# Fitting an antibody to a molybdopterin synthase subunit

How can antibody loops cover exposed hydrophobic side chains while also satisfying the acidic groups and backbone atoms around them? That is the problem posed by this site on the molybdopterin synthase sulfur carrier subunit.

Target sequence: MAVEILYFAWVRQKVGKGAERIALPPGATDIAGLMAHLAAQSPGHAEAFAHGKQIRAAVNQEFVAPGHPVKDGDEVAFFPPVTGG

Starting antibody Fv: VH: QVQLVQSGAEVKKPGASVKVSCKAFGYNFEFYNIHWVRQAPGQGLEWVGWILPGHDRTRYAQKFQGRVTMTRDTSISTAYMELSRLRSDDTAVYYCARSFHPRGPYLDSWGQGTMVTVSS VL: DIQMTQSPSSVSASVGDRVTIACQASQYSAKRFNWYQQRPGKAPQLLIYAASTLQSGVPSRFSGSGSGTDFTLTINSLQPEDFATYYCQQYYNGRYTFGGGTKLEIK

This is the structural model for those sequences.
Amino acid sequence: MAVEILYFAWVRQKVGKGAERIALPPGATDIAGLMAHLAAQSPGHAEAFAHGKQIRAAVNQEFVAPGHPVKDGDEVAFFPPVTGG
Amino acid sequence: QVQLVQSGAEVKKPGASVKVSCKAFGYNFEFYNIHWVRQAPGQGLEWVGWILPGHDRTRYAQKFQGRVTMTRDTSISTAYMELSRLRSDDTAVYYCARSFHPRGPYLDSWGQGTMVTVSS
Amino acid sequence: DIQMTQSPSSVSASVGDRVTIACQASQYSAKRFNWYQQRPGKAPQLLIYAASTLQSGVPSRFSGSGSGTDFTLTINSLQPEDFATYYCQQYYNGRYTFGGGTKLEIK
């Protein structure tokens, strides 16, 4: 069970990488849970996800809310609010 | 306003390479895919591939795999498409267009097109 | 490979007419189906996305519909500026595929 994570803009800068592939922990169910898991991975992740209200998420190129499920093979993007969007 | 401005027309001989540029204005270049789409004279649209500039990731249509390279220079908000081993049937107008990668696959802004002519 | 069958390849119509253009895809693509308009000598422009949502600035005489593999574009009261070529486009498994185009000419 793995997901591909993409980070954009200042989220990418704080995390320190543009992308990563991670194994979902047993029982990981939604975007909020994924964000909590990622926040624990490094000081950069923790700093990025401390600004959670300023981060938007997309699953398989569709904007989602924090309660949206995450499953094996998903692409998840984390990004700040964008102009025109 | 969002704008994509492309480099000028090119005339090439078979076997050569061409590099077309697409400069972006009015939005955050690193957030949006830049796609390349070509149109041979009198023909329809054909997708070549995309680059995601903030991640330097690319995807190419199978037909162009091995002959196309897409790059970018984020400091000047410019994407490039290089097509090698040109043949006469590569003669086309080459467009760049953008999509917001996280939102999905529609091309909401297009460049003006660059005519590439390949002739002996 | 994804294949897109767009019909008709051309149509002649008069100002005020209703025109319908059809696209059929070889693969299911729920809301990843789009329509573009290309006026002569110009770059294409996004007209409709997600099958039925009009892009900002597109007149309400344009509409899109369909689901699964069968999609249509309808122009309800043709205006002089609508004489152009129309392309459907699908995204499936990372691939972007355009229909062959429909040229709309003045009768």

All structures and effects on binding here come from a structure prediction model, so they are presumably reasonable guesses, but none is measured. Numbering runs sequentially along each chain, without an antibody numbering scheme. Antibody residues are marked VH or VL, and all others belong to the target. Each variant is compared with its parent, the best design so far.

## The VH loops around the aromatic patch

What do VH G54R and H55L do together in CDR-H2? They are predicted to be very harmful. In the parent, the VH Gly54 backbone hydrogen-bonds to target Arg12, while VH His55 rests against Leu6, Phe8 and Gly18 and bonds to the backbone of Tyr7 and Gly18. A leucine side chain cannot make those bonds, but the variant has no reliable modelled position, and either mutation could be responsible.

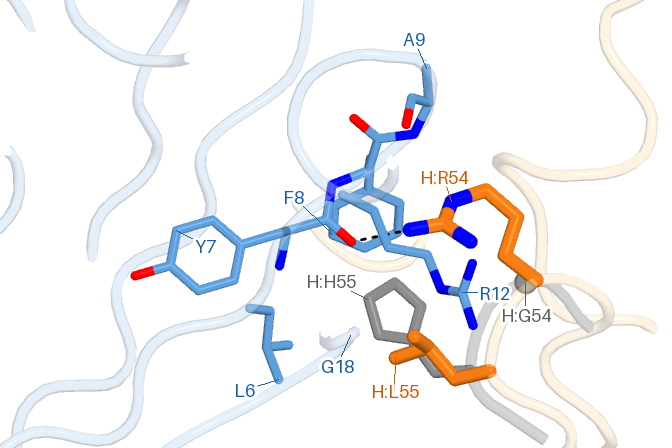
VH H55L and G54R near target Leu6, Tyr7, Phe8, Arg12 and Gly18, with old side chains gray, new ones orange and target residues blue. These views use one predicted model apiece and draw its polar contacts as dashes; only those that persist from model to model count as bonds in the text.

Can methionine replace a CDR-H3 ring, as in VH F100M? The change is computed to be strongly unfavorable. VH Phe100 lies against target Phe63, Phe79 and Val82, and without it the docking becomes uncertain. A flexible chain probably matches this aromatic patch less well than a flat ring.

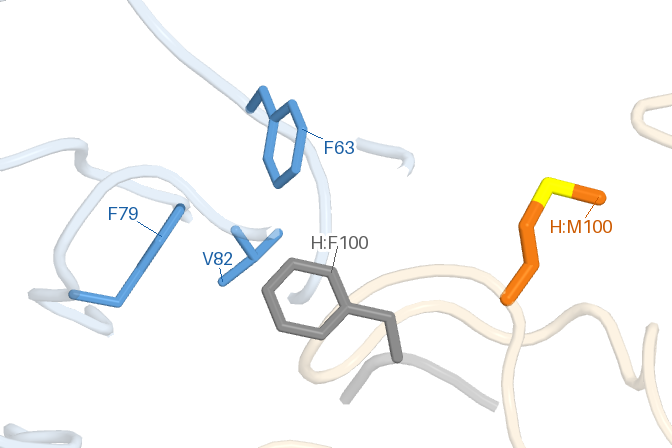
VH F100M, overlaid on the parent's pose, beside target Phe63, Phe79 and Val82.

What about a branched side chain, with VH F100L? This too is predicted to be very harmful, and no dependable complex emerges. Leucine and methionine are both hydrophobic, so the position seems to need phenylalanine's size or shape as well.

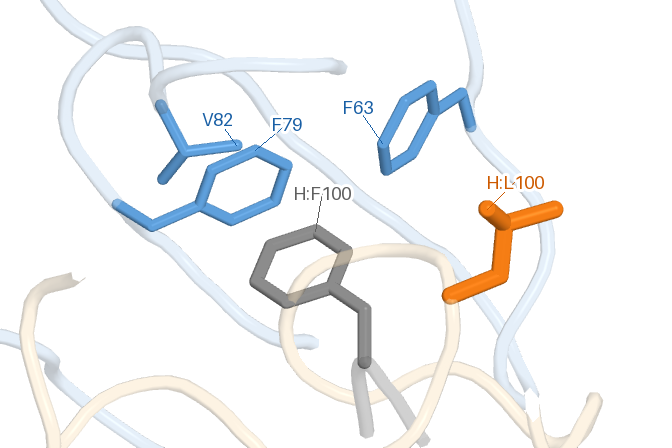
VH F100L, overlaid on the parent's pose, with target Phe63, Phe79 and Val82.

How do two tyrosines fare, VH F31Y in CDR-H1 and P102Y in CDR-H3? The pair is computed to be unfavorable. VH Phe31 originally touches target Phe8, Ala9, Pro80 and Val82, while VH Pro102 meets Phe8 and Phe79 and shares a backbone hydrogen bond with Glu62. Hydroxyls may be costly in such nonpolar surroundings, though the variant's placement is too uncertain to tell.

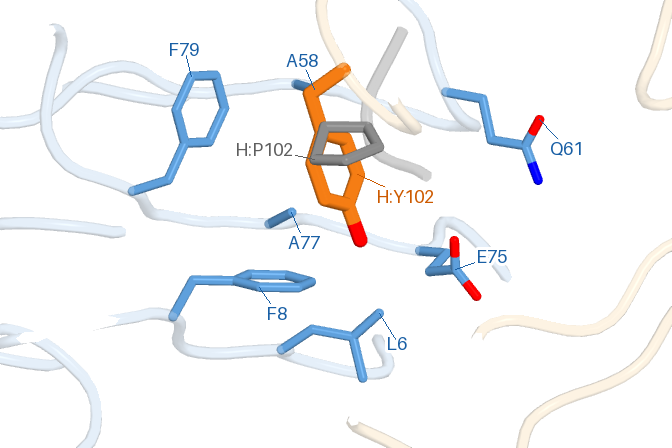
VH P102Y among target Phe8, Ala58, Gln61, Glu75, Ala77 and Phe79.

What follows from VH F31I combined with G104Y in CDR-H3? The prediction is very harmful, with no trustworthy arrangement of the complex. Isoleucine removes the ring beside target Phe8, and tyrosine adds bulk where VH Gly104 only grazes Gln61. Lost packing or a distorted loop could each explain the result.

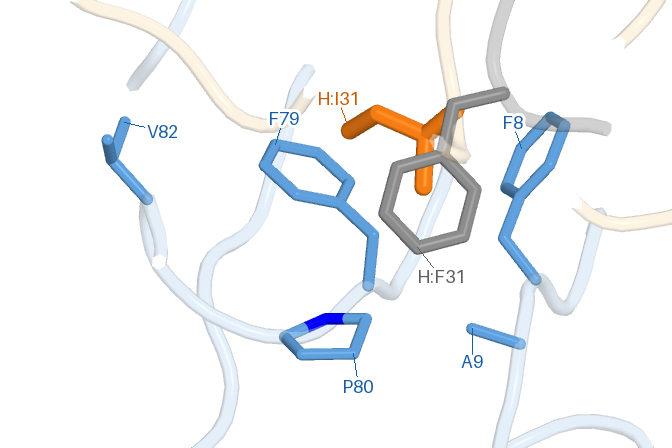
VH F31I beside target Phe8, Ala9, Pro80 and Val82.

And two smaller side chains, VH F31A and H55T? Together they are predicted to be harmful. Both rings that contact target Phe8 disappear, and threonine may be too short to reach the backbone of Tyr7 and Gly18. This is inferred from the parent, since the variant cannot be placed with confidence.

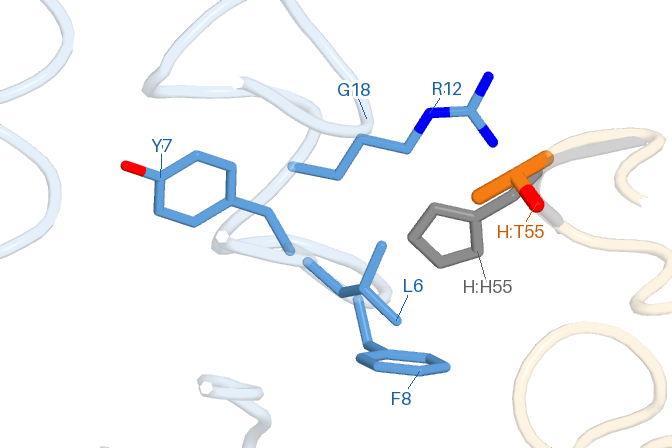
VH H55T, overlaid on the parent's pose, near target Leu6, Tyr7, Phe8 and Gly18.

What happens when CDR-H3 takes VH H101Y and P102F? The pair is computed to be strongly favorable, and this variant becomes the parent. VH Tyr101 keeps histidine's hydrogen bond to target Glu75 and its packing against Gln61, while also reaching Leu6, Phe8 and Ala77. VH Phe102 retains proline's contacts with Phe8 and Phe79, adds Phe63 and Val82, and pairs its backbone with Phe63 instead of Glu62.

Elsewhere, VH Tyr32 gains contact with target Gly84, and VH Phe31 leaves Ala9 and Pro80. The larger rings probably cover the hydrophobic strands more fully, although neither mutation can be credited alone.

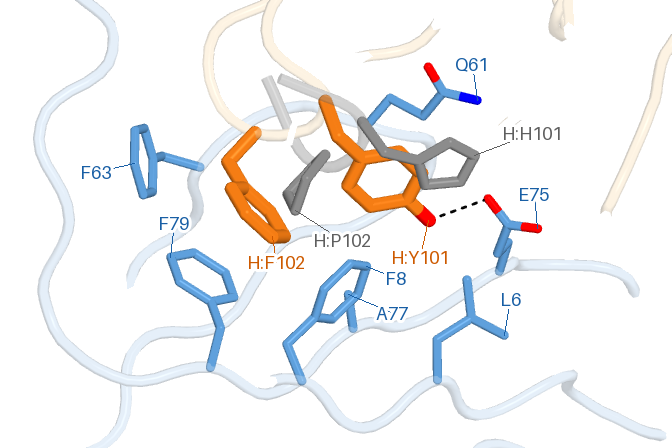
VH H101Y and P102F with target Leu6, Phe8, Gln61, Phe63, Glu75 and Phe79.

## CDR-H2 at the strand edge, and its neighbors

What comes of VH G54S together with VL Y96L in CDR-L3? They are predicted to be helpful, and both carry forward. VH Ser54 keeps glycine's backbone bond to target Arg12, and VL position 96 has no lasting target contact before or after. VH Glu30 and VH Phe31 gain packing against Ala9, as does VH Tyr101 against Glu75, while VH Tyr32 loses Gly84. The contacts at the mutated positions do not explain the gain.

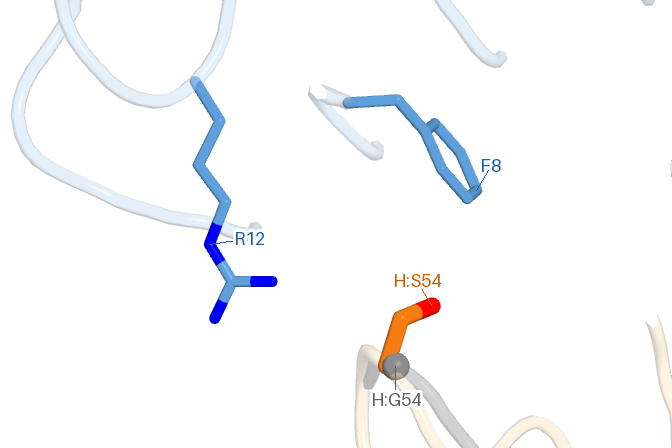
VH G54S near target Phe8 and Arg12.

How does the new parent respond to VH R57Y in CDR-H2 and F100R in CDR-H3? The combination is computed to be strongly unfavorable. VH Tyr57 touches target Leu6 and Glu75 but loses arginine's salt bridge to Glu4. VH Arg100 contacts Gly85 in place of Phe63 and Val82. A charge leaves an acidic neighborhood while another enters a hydrophobic one, and both moves plausibly carry a cost.

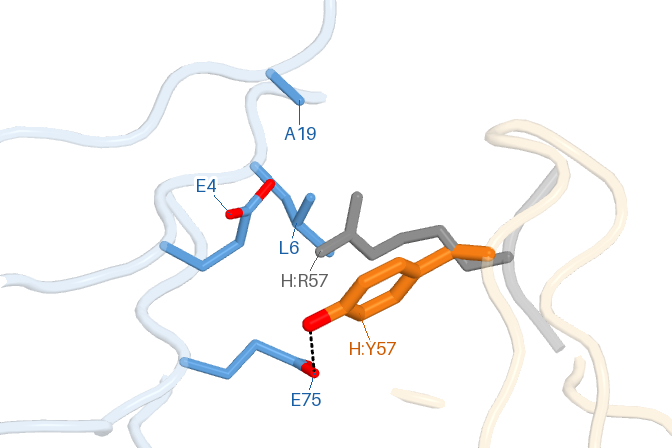
VH R57Y beside target Glu4, Leu6 and Glu75.

What does VH H55I do by itself? It is predicted to be very harmful. Isoleucine still meets target Leu6 and Gly18, but loses Phe8 and the hydrogen bonds to the Tyr7 and Gly18 backbone. The neighboring bond from VH Ser54 to Arg12 also goes. Nonpolar packing alone appears insufficient here.

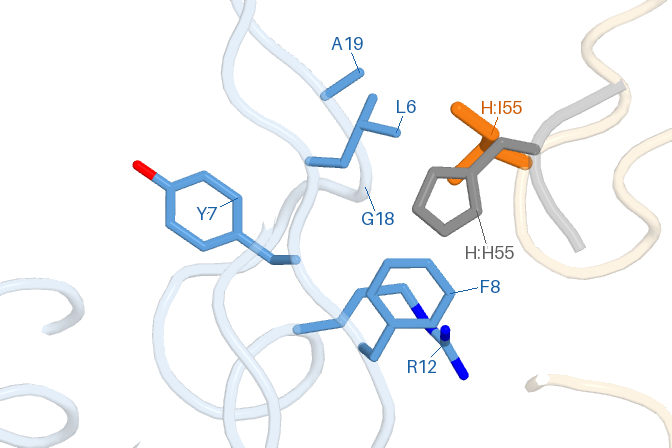
VH H55I with target Leu6, Tyr7, Phe8, Arg12 and Gly18.

## The strand face and its acidic rim

What is the effect of VH N28S in CDR-H1 with F102L in CDR-H3? The computed effect is strongly unfavorable. VH position 28 makes no persistent target contact in either form. In this parent, VH Phe102 spans target Phe8, Ala58, Phe63, Ala77 and Phe79, whereas leucine keeps only Phe63 and Phe79 and loses the backbone bond. Poorer filling of this surface is the likelier cause, though it is not isolated.

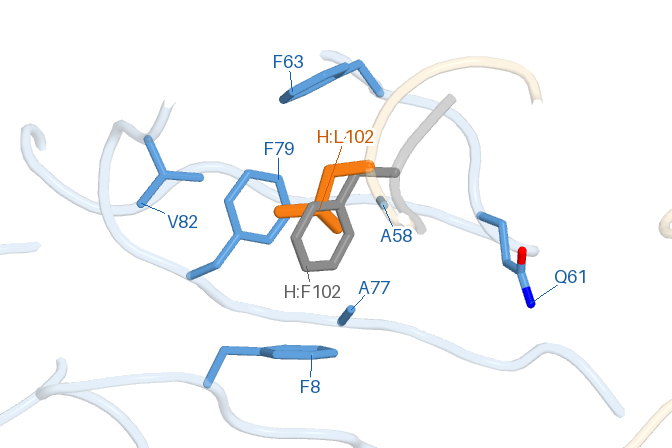
VH F102L among target Phe8, Ala58, Phe63, Ala77 and Phe79.

Does an acid suit CDR-H2, as in VH H55D? The mutation is predicted to be very harmful. Aspartate merely brushes target Leu6 and Ala19, giving up histidine's packing and its bonds to the backbone. It is probably too short, and its carboxylate cannot donate a hydrogen bond. A new salt bridge from VH Glu30 to Arg12 does not make up the loss.

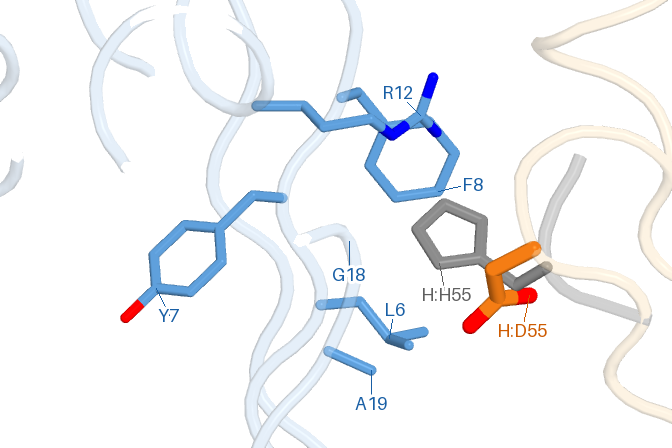
VH H55D near target Leu6, Tyr7, Phe8, Gly18 and Ala19.

How do VH H55Q and R57K fare as a pair? They are computed to be strongly unfavorable. VH Gln55 preserves the bonds to target Tyr7 and Gly18 and the contact with Leu6, but no longer packs against Phe8 or Gly18. VH Lys57 leaves Leu6 and forms salt bridges with both Glu4 and Glu75. Farther away, VH Phe102 loses Ala58 and Ala77, so reduced packing may outweigh the polar contacts.

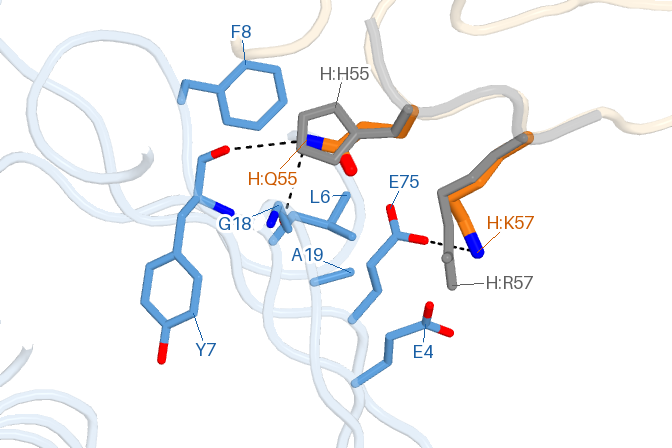
VH H55Q and R57K with target Glu4, Leu6, Tyr7, Phe8, Gly18 and Glu75.

What if CDR-H3 carries VH Y101T and F102P? This variant is predicted to be very harmful, and its docking is unresolved. Threonine is unlikely to reach target Leu6, Phe8 and Glu75 as tyrosine does, and proline offers less surface to Phe8, Phe63 and Phe79. The result fits the earlier gain from large rings at these positions.

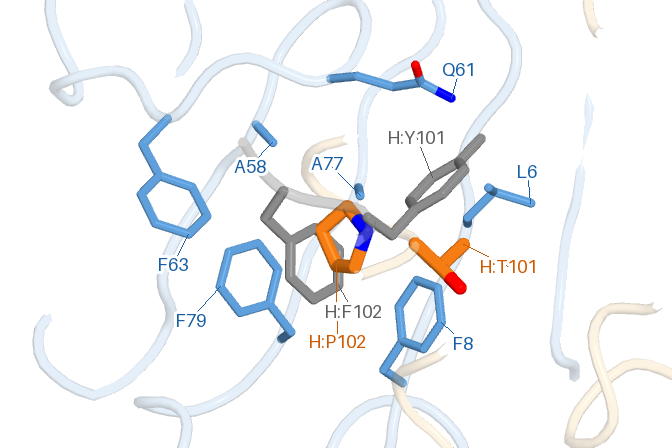
VH Y101T and F102P beside target Leu6, Phe8, Gln61, Phe63 and Phe79.

What does VH R57K do alone? It is computed to be favorable and is kept. Arginine pairs with target Glu4 and touches Leu6, whereas lysine gives up Leu6 and bridges Glu4 and Glu75, perhaps because its compact charged tip fits between them. This variant differs from the H55Q and R57K pair only at VH position 55, which points to glutamine as the cause of that loss.

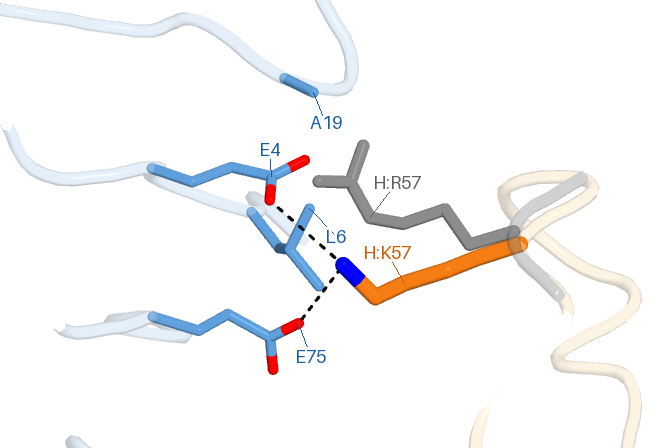
VH R57K with target Glu4, Leu6 and Glu75.

## The whole interface

The best design carries VH G54S, R57K, H101Y and P102F with VL Y96L, a set computed to be strongly favorable relative to the start.

Final sequence: VH: QVQLVQSGAEVKKPGASVKVSCKAFGYNFEFYNIHWVRQAPGQGLEWVGWILPSHDKTRYAQKFQGRVTMTRDTSISTAYMELSRLRSDDTAVYYCARSFYFRGPYLDSWGQGTMVTVSS VL: DIQMTQSPSSVSASVGDRVTIACQASQYSAKRFNWYQQRPGKAPQLLIYAASTLQSGVPSRFSGSGSGTDFTLTINSLQPEDFATYYCQQYYNGRLTFGGGTKLEIK

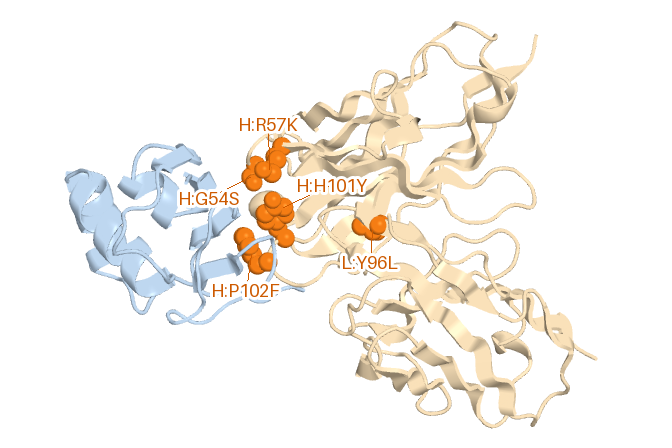
The final complex, with the target pale blue, the antibody pale orange and side chains that differ from the start as orange spheres.

The predictions favor an aromatic CDR-H3 over the target's hydrophobic face. VH Phe100 sits by Val82 and Gly84, VH Tyr101 covers Leu6 and Phe8 while bonding to Glu75, and VH Phe102 lies against Phe8, Ala58, Ala77 and Phe79. Backbone bonds to Phe63 and Gln61 secure this loop. VH Phe31 and VH Leu52 also surround Phe8, although the former is only ever changed alongside another residue and the latter is untested.

At the rim, the predictions favor histidine at VH 55, which combines ring packing with hydrogen bonds to the target backbone, and lysine at VH 57 between Glu4 and Glu75. A small residue appears to suit VH 54. VL Arg32 and VL Tyr91 add polar contacts with Glu62 and Gln61, respectively.

The clearest changes to avoid are methionine or leucine at VH 100 and isoleucine, aspartate or glutamine at VH 55. Paired mutations also argue, less directly, against shrinking the rings at VH 101 and 102 or removing the positive charge at VH 57.